# Editing a nanobody against a STAS-like domain

The target is a STAS-like domain-containing protein from Limosilactobacillus, and the binder is a 114-residue nanobody. No experiment stands behind these structures or outcomes: all are computed, with binding judged from the predicted interface.

Target: MKKIIVKDLIKSDSATSPEKAEPLYNALVESVNNEEKVSVDFSNLVTITTAFFNSSIGKLYSTYSADTLNKFIKLDGKTLTTLQFDKLKLVMQNAKSKLSENDIQEEID

Starting nanobody: QVQLVESGGGLVQAEGSLRLSCLVSGDFSNYGYIGWYRQAPGKQREFVARILRNGTIDYADSVRGRFTISKDNSKKTLYLQMGSLQPEDTAVYYCRLFGKDDYWGQGTQVTVSS

Predicted complex (target, then binder):
């Protein structure tokens, strides 16, 4: 299983902005398109914001189903603090909720 | 819902050329990639070529330099130009749209005679 170390990928211990999230987002898109399982390691980050999670993880739900993402992407929760993990869970819940609303509207149209 | 309809298959002599088309009904813009796979009798379906959402093109090693994938967004059509065809290229060719859902066409038969 391929492993992505976020600190190394973004060359910073501060995962704080959409711009810094872009390398992670692109790497995950590549892995999913290749149908290759990948693990994401969040070790040694000083700061991780909801903006970072939204632009790296949440953004994936606009292109791929939750089932597809779960099949290929493992987010290594043990490398996150409890607070960081809670931020990630909220981002994922919000991304899924927005997808569900869009599906309902498309069916009505 | 997306539907994929392949066409352009047929019988062709070795070293010949053939152009496959895949017409896409539905949204062509929000996907991971669109591409071609093939399945020879008694073998597993294998990757041939794809175009990623960002425009990057990938080819299987066995077809690199002989096949060209392209698309026309205005016509919602994916193409596979196949050149220097060999009997080993004989297969059913499938169009695939991979993303939110995984869509496959019905396939089109390509047969290369020696």
């Amino acid at each position: 299983m391929k492993k992505i170390i976020v600190k190394d990928l973004i060359k910073s211990d501060s995962a704080t902005s959409p711009e810094k999230a872009e390398p992670l987002y692109n790497a995950l898109v590549e892995s999913v398109n290749n149908e290759e399982k990948v693990s994401v390691d969040f070790s040694n980050l000083v700061t991780i914001t909801t903006a970072f999670f939204n632009s790296s993880i949440g953004k994936l739900y606009s292109t791929y189903s939750a089932d597809t993402l779960n099949k290929f992407i493992k987010l290594d929760g043990k490398t996150l603090t409890t607070l960081q993990f809670d931020k990630l869970k909220l981002v994922m819940q919000n991304a899924k909720s927005k997808l569900s609303e869009n599906d309902i509207q498309e069916e009505i149209d | 819902q997306v539907q994929l309809v392949e066409s352009g298959g047929g019988l062709v002599q070795a070293e010949g050329s053939l152009r496959l088309s895949c017409l896409v009904s539905g949204d062509f813009s929000n996907y991971g990639y669109i591409g071609w796979y093939r399945q020879a009798p008694g073998k597993q379906r294998e990757f041939v070529a794809r175009i990623l959402r960002n425009g990057t093109i990938d080819y299987a090693d066995s077809v690199r330099g002989r096949f060209t994938i392209s698309k026309d967004n205005s016509k919602k059509t994916l193409y596979l130009q196949m050149g220097s065809l060999q009997p080993e290229d004989t297969a059913v060719y499938y169009c695939r749209l991979f993303g939110k859902d995984d869509y496959w066409g019905q396939g089109t038969q390509v047969t290369v005679s020696s």

Numbering runs sequentially along each chain, without an antibody scheme.

All three of the nanobody's binding loops meet the target. In CDR1, N30 hydrogen-bonds to the backbone of target S62, and Y33 rests against target N33. In CDR2, R50 hydrogen-bonds to target N33 and N34, and R53 to target T63. In CDR3, R96 forms a salt bridge with target E35, F98 lies against target V32, N33 and E35, and K100 holds target T63 and S65 through its backbone.

Each round edits the incumbent, the best design so far, and is compared with it.

## Round 1

The edit is F to W at position 98, and predicted binding is much weaker. F98 fits against target V32, N33 and E35, whereas the tryptophan variant cannot be placed on the target with confidence. The double ring is probably too bulky for this spot.

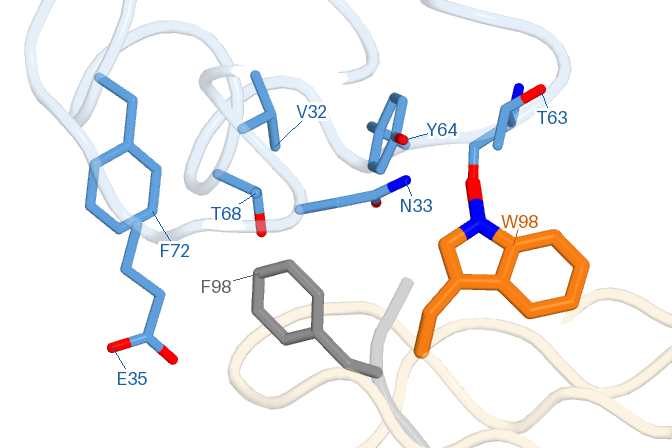
F to W at position 98, with the old side chain gray, the new one orange and target residues, including V32, N33 and E35, blue. Dashes in these pictures mark polar contacts in a single prediction; the text counts only contacts that most of the models share.

## Round 2

Pairing N to Q at position 30 with G to Y at position 99 gives a far poorer predicted binder. No reliable pose emerges. Glutamine may overshoot the hydrogen bond to target S62, or tyrosine may crowd the target stretch from T63 to S65, which glycine only skims. Either could be responsible.

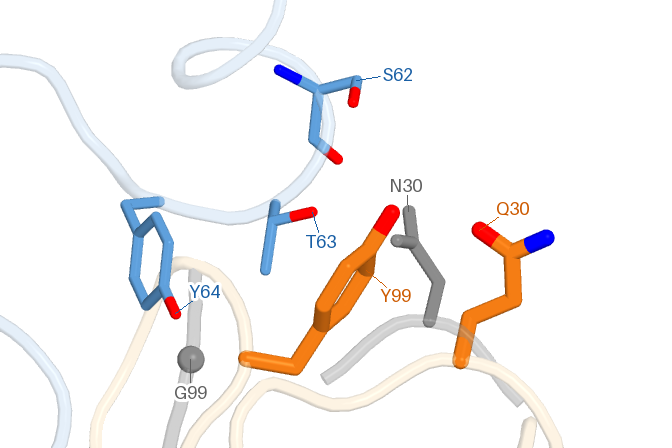
N to Q at position 30 and G to Y at position 99, overlaid on the incumbent's pose near target S62, T63 and Y64.

## Round 3

With K to H at position 100, predicted binding is about the same. Histidine loses lysine's salt bridge to target D103, but keeps the backbone hydrogen bonds to target T63 and S65 and adds contact with S65. The backbone seems to matter more here than the charge. The incumbent keeps K100.

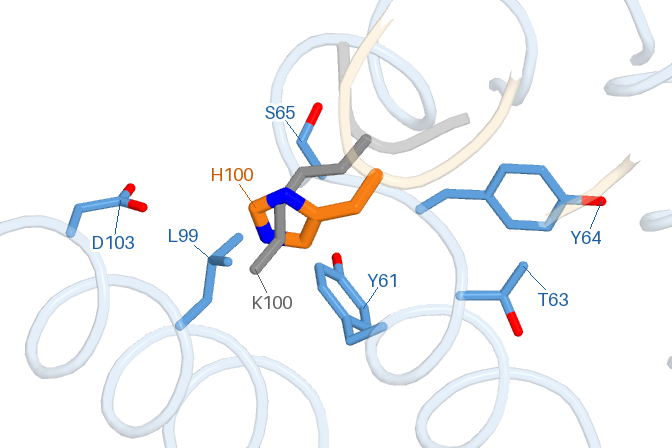
K to H at position 100, with target T63, S65, L99 and D103.

## Round 4

Y to L at position 33, together with G to D at position 99, is computed to be highly unfavorable. The variant has no dependable pose. Leucine removes the flat ring lying against target N33, while aspartate puts a charged group close to target T63 and Y64. Their effects cannot be separated.

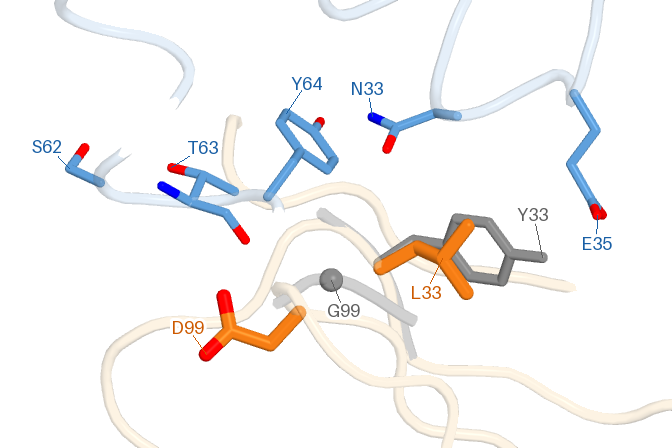
Y to L at position 33 and G to D at position 99, overlaid on the incumbent's pose near target N33, T63 and Y64.

## Round 5

R to L at position 53 makes a better predicted binder. Arginine's hydrogen bond to target T63 disappears and leucine only grazes that residue, but the binder's N30 now hydrogen-bonds to it. Withdrawing the long arginine may let a shorter, less mobile partner reach the threonine. This design becomes the incumbent.

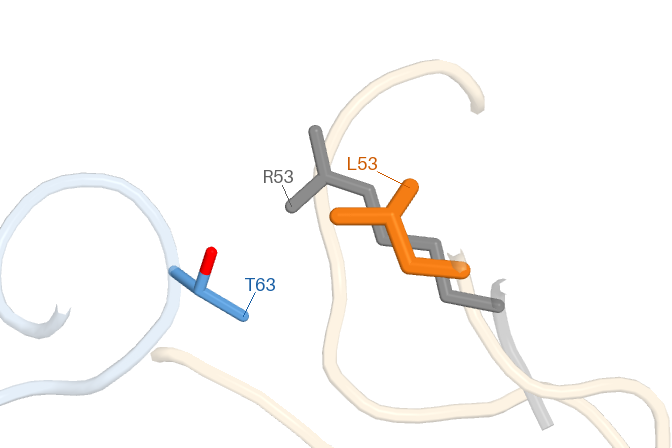
R to L at position 53, beside target T63.

## Round 6

Predicted binding is much weaker with F to H at position 98. Phenylalanine's fit against target V32 and N33 gives way to an uncertain pose. Histidine is smaller and more polar, probably a poor partner for valine. Alongside round 1, this suggests that both ring size and nonpolar character matter.

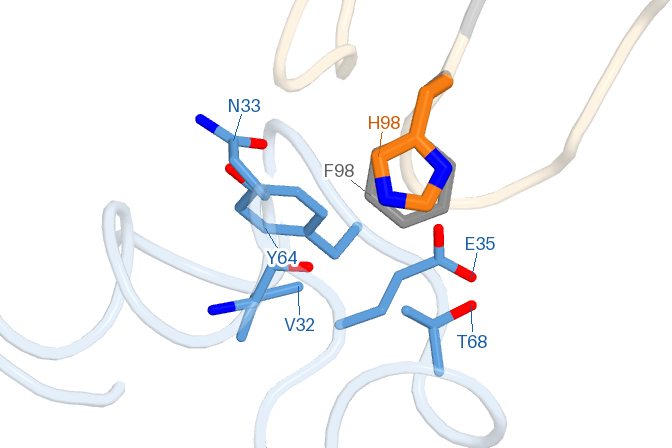
F to H at position 98, overlaid on the incumbent's pose near target V32, N33 and Y64.

## Round 7

The edit Y to G at position 33 yields a much poorer predicted binder. Glycine has no side chain to lay against target N33, and the complex has no convincing arrangement. With nothing else changed, the tyrosine looks like an important support for the interface.

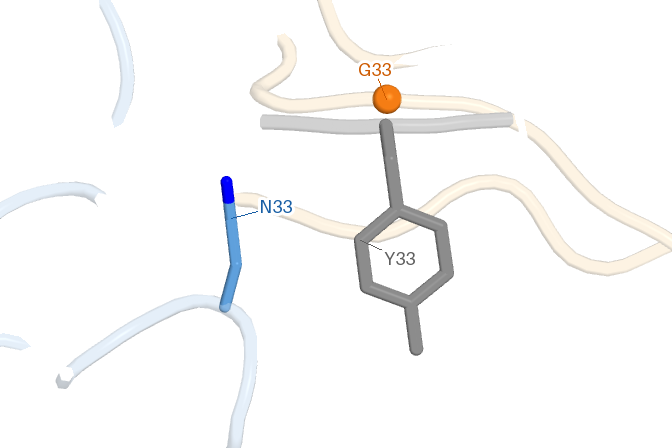
Y to G at position 33, overlaid on the incumbent's pose beside target N33.

## Round 8

T to R at position 56 is computed to be favorable. The short CDR2 threonine makes no consistent contact, while arginine reaches target E30 and forms a salt bridge. Length and positive charge together plausibly bring this helix residue into the interface. R56 joins L53 in the incumbent.

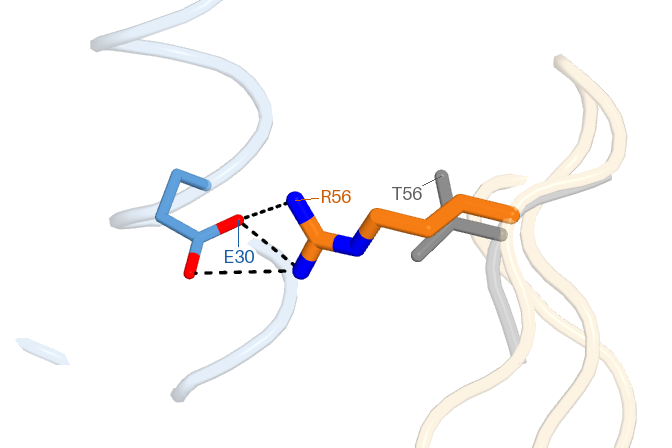
T to R at position 56, with target E30.

## Round 9

With I to L at position 57 and D to G at position 101, predicted binding is much stronger. Neither position holds a steady contact with the target, before or after, but CDR3 adjusts. F98 gains contact with target T68, and G99 forms a backbone hydrogen bond with target S65 as K100 loses its own.

Glycine may help the loop settle, though neither edit is tested alone and the contacts do not establish a cause. Both are carried forward.

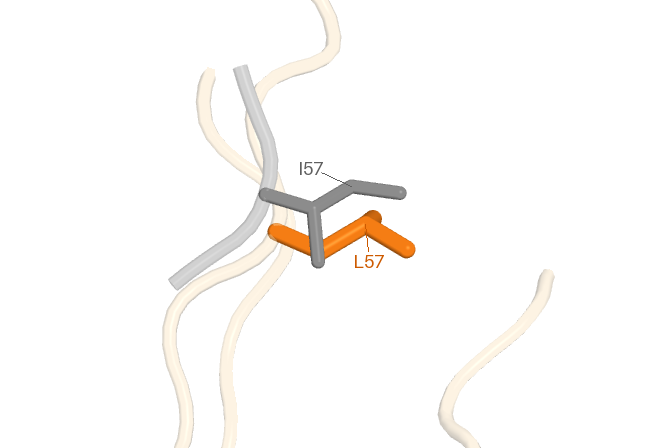
I to L at position 57, with no target residue close enough to draw.

## Round 10

R to Y at position 96 is a far poorer predicted binder. The salt bridge with target E35 is gone, and tyrosine hardly reaches the glutamate. Binder F98 gains contact with target E35 and Y64, and G99 hydrogen-bonds to target T68, but these apparently cannot replace the charge pair.

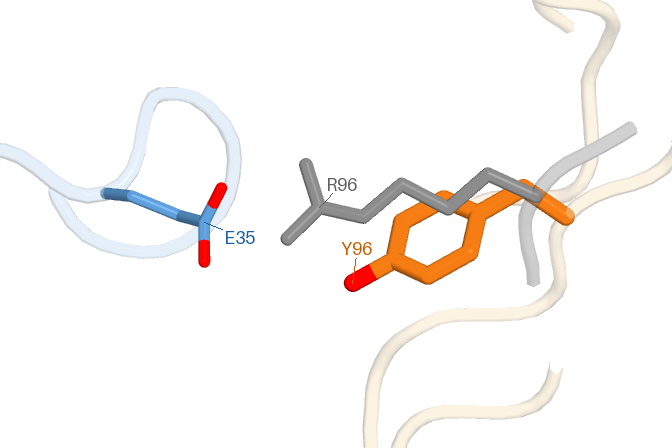
R to Y at position 96, beside target E35.

## Round 11

Combining R to Q at position 50 with R to T at position 96 is computed to be strongly unfavorable. The pose becomes unreliable. Shorter, neutral residues replace both the arginine that bonds to target N33 and N34 and the one that pairs with target E35, so this round cannot apportion the loss.

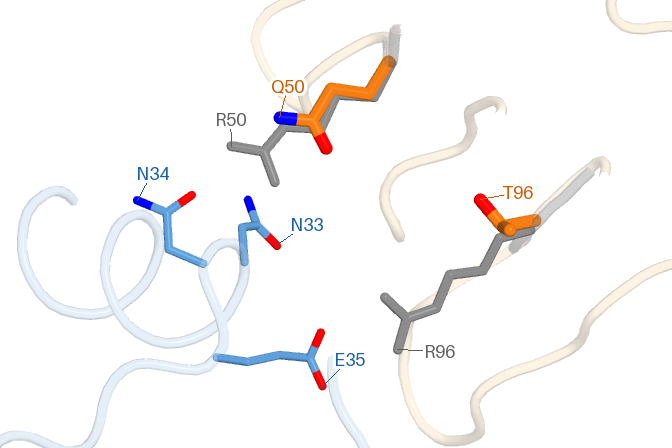
R to Q at position 50 and R to T at position 96, overlaid on the incumbent's pose near target N33, N34 and E35.

## Round 12

After N to I at position 30, predicted binding is weaker. Asparagine's amide hydrogen-bonds to target T63 and the backbone of S62, while nonpolar isoleucine merely brushes them. The binder's D102 also ends up near target E35, a pairing of like charges that may add to the cost.

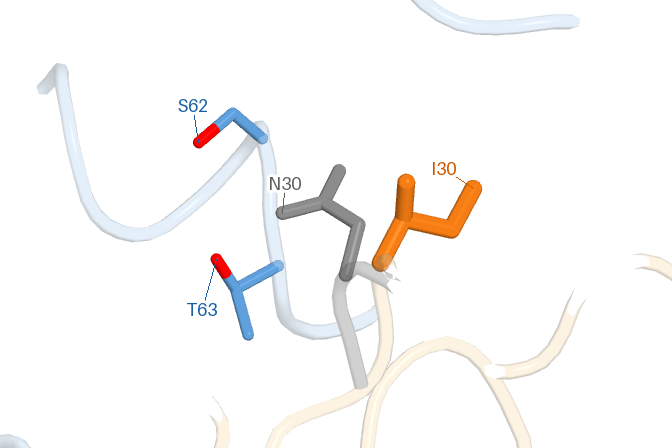
N to I at position 30, with target S62 and T63.

## Round 13

G to S at position 32 gives a much poorer predicted binder. Glycine has only faint contact here, whereas serine hydrogen-bonds to target N33 and Y64 and presses against Y64. Meanwhile, binder N30 loses its bond to the backbone of target S62. Even a small side chain may push CDR1 out of position, outweighing the new bonds.

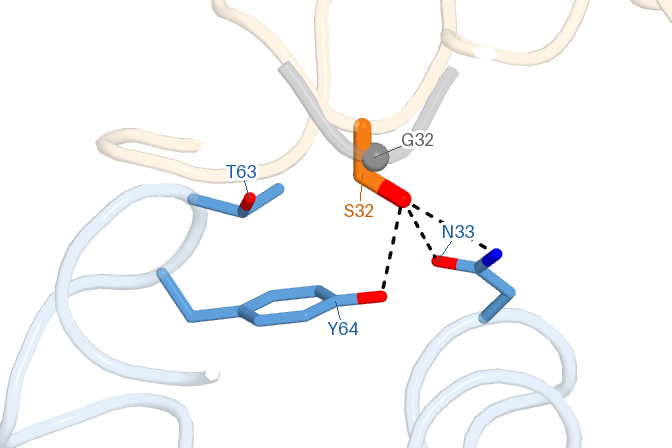
G to S at position 32, among target N33, T63 and Y64.

## Round 14

G to L at position 32 is computed to be very unfavorable. No trustworthy pose is found with leucine where glycine sits beside target N33, T63 and Y64. Since a small polar residue and a larger nonpolar one both fare badly, the position probably needs glycine's small size or backbone freedom.

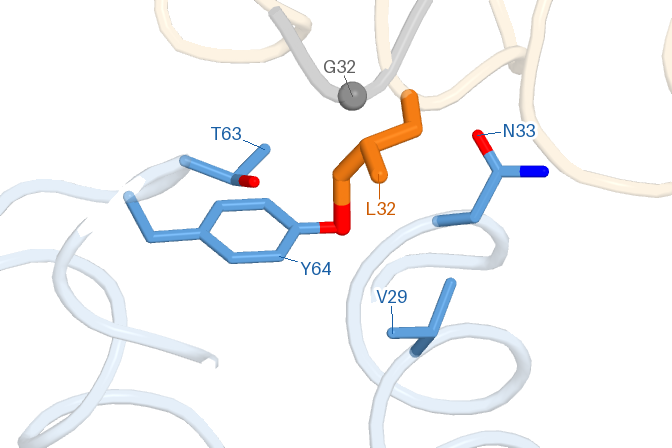
G to L at position 32, among target V29, N33, T63 and Y64.

## Round 15

The edits are N to E at position 30 and F to W at position 98, and predicted binding is far weaker. The binder's placement is uncertain. Glutamate cannot donate a hydrogen bond as asparagine does near target S62 and T63, and tryptophan adds bulk against target V32 and T68. Round 1 suggests tryptophan could suffice for the loss, leaving glutamate's share unknown.

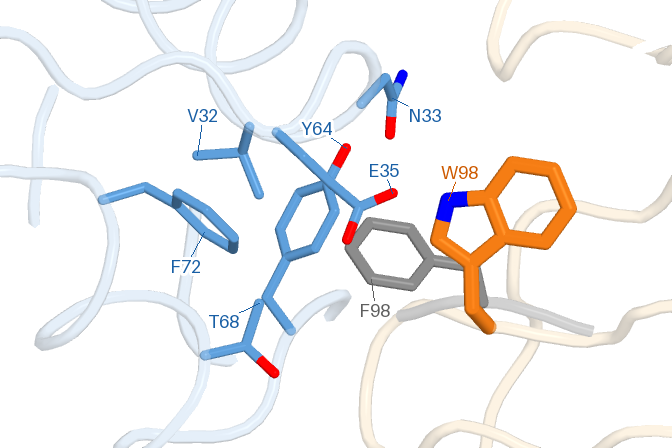
F to W at position 98, overlaid on the incumbent's pose near target V32, Y64 and T68.

## Round 16

G to A at position 99 makes a poorer predicted binder. The backbone hydrogen bond to target S65 is lost, and alanine makes only glancing contact. Binder F98 and K100 pick up target Y64, while K100 trades its snug fit against target T63 for S62. One methyl group seems enough to disturb the loop, consistent with the paired edits in rounds 2 and 4.

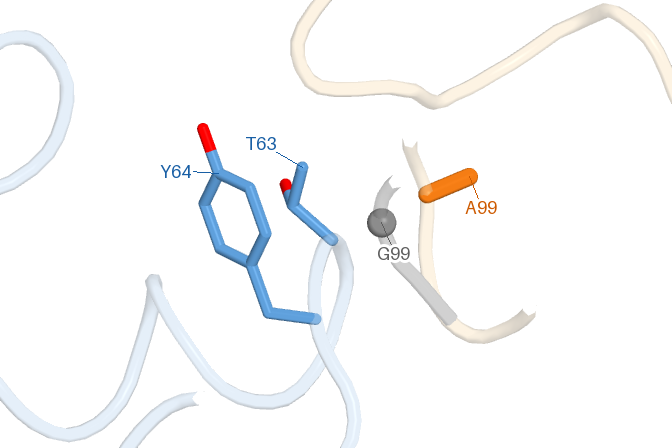
G to A at position 99, beside target T63 and Y64.

## Round 17

Predicted binding is much weaker with Y to Q at position 31 and R to H at position 96. Position 31 only skims target T63 either way, but histidine loses the salt bridge to target E35, and the pose shifts. Round 10 makes the missing arginine the likelier cause, though glutamine may contribute.

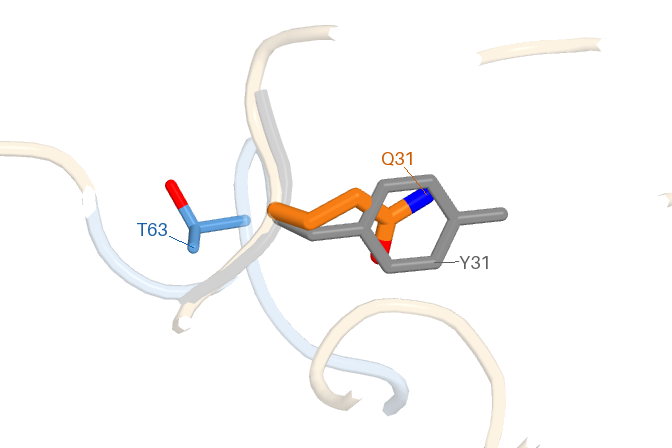
Y to Q at position 31, beside target T63.

## Round 18

R to Q at position 50, this time alone, is computed to be highly unfavorable. Arginine lies along target N33 and hydrogen-bonds to its backbone and to N34; with glutamine, no credible pose remains. Polarity alone seems insufficient without arginine's reach and broad hydrogen-bonding tip.

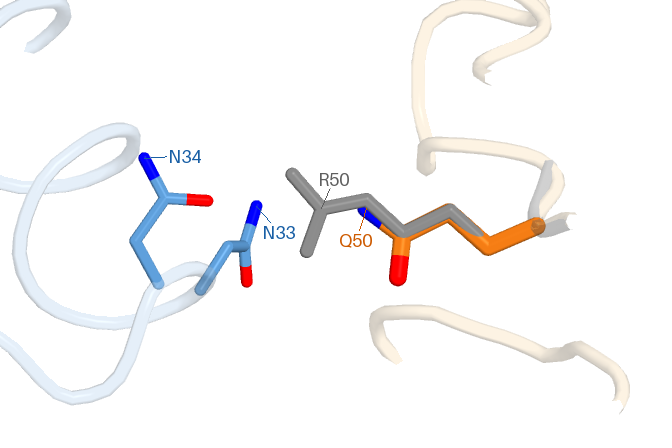
R to Q at position 50, overlaid on the incumbent's pose near target N33 and N34.

## The final design

The best design comes from round 9 and carries R to L at position 53, T to R at position 56, I to L at position 57 and D to G at position 101. It is a much better predicted binder than the start, with a confidently modelled interface in which L53 rests against target T63.

Final nanobody: QVQLVESGGGLVQAEGSLRLSCLVSGDFSNYGYIGWYRQAPGKQREFVARILLNGRLDYADSVRGRFTISKDNSKKTLYLQMGSLQPEDTAVYYCRLFGKGDYWGQGTQVTVSS

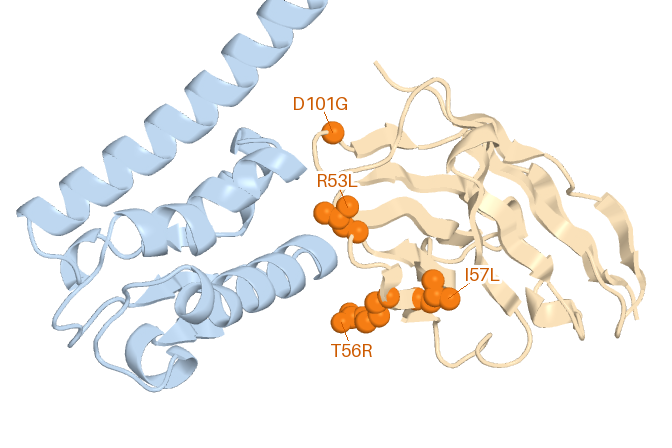
The final complex, with the target pale blue, the binder pale orange and the changed side chains as orange spheres.

## What this target wants

Along the target's stretch from E30 to E35, the predictions favor arginines: binder R56 for E30, R50 for N33 and N34, and R96 for E35. They also favor tyrosine at binder position 33 against target N33, and phenylalanine at position 98 against target V32 and T68.

Around target S62 to S65, they favor asparagine at binder position 30, leucine over arginine at 53, and backbone hydrogen bonds from 99 and 100. Lysine and histidine fare similarly at 100. L57 and G101 are supported only as a pair.

The predictions argue against adding side chains to binder G32 or G99, swapping F98 for a larger or more polar ring, stripping away the Y33 ring, or giving up R50 or R96. New contacts are a poor trade when they displace the ones that hold the loops in place.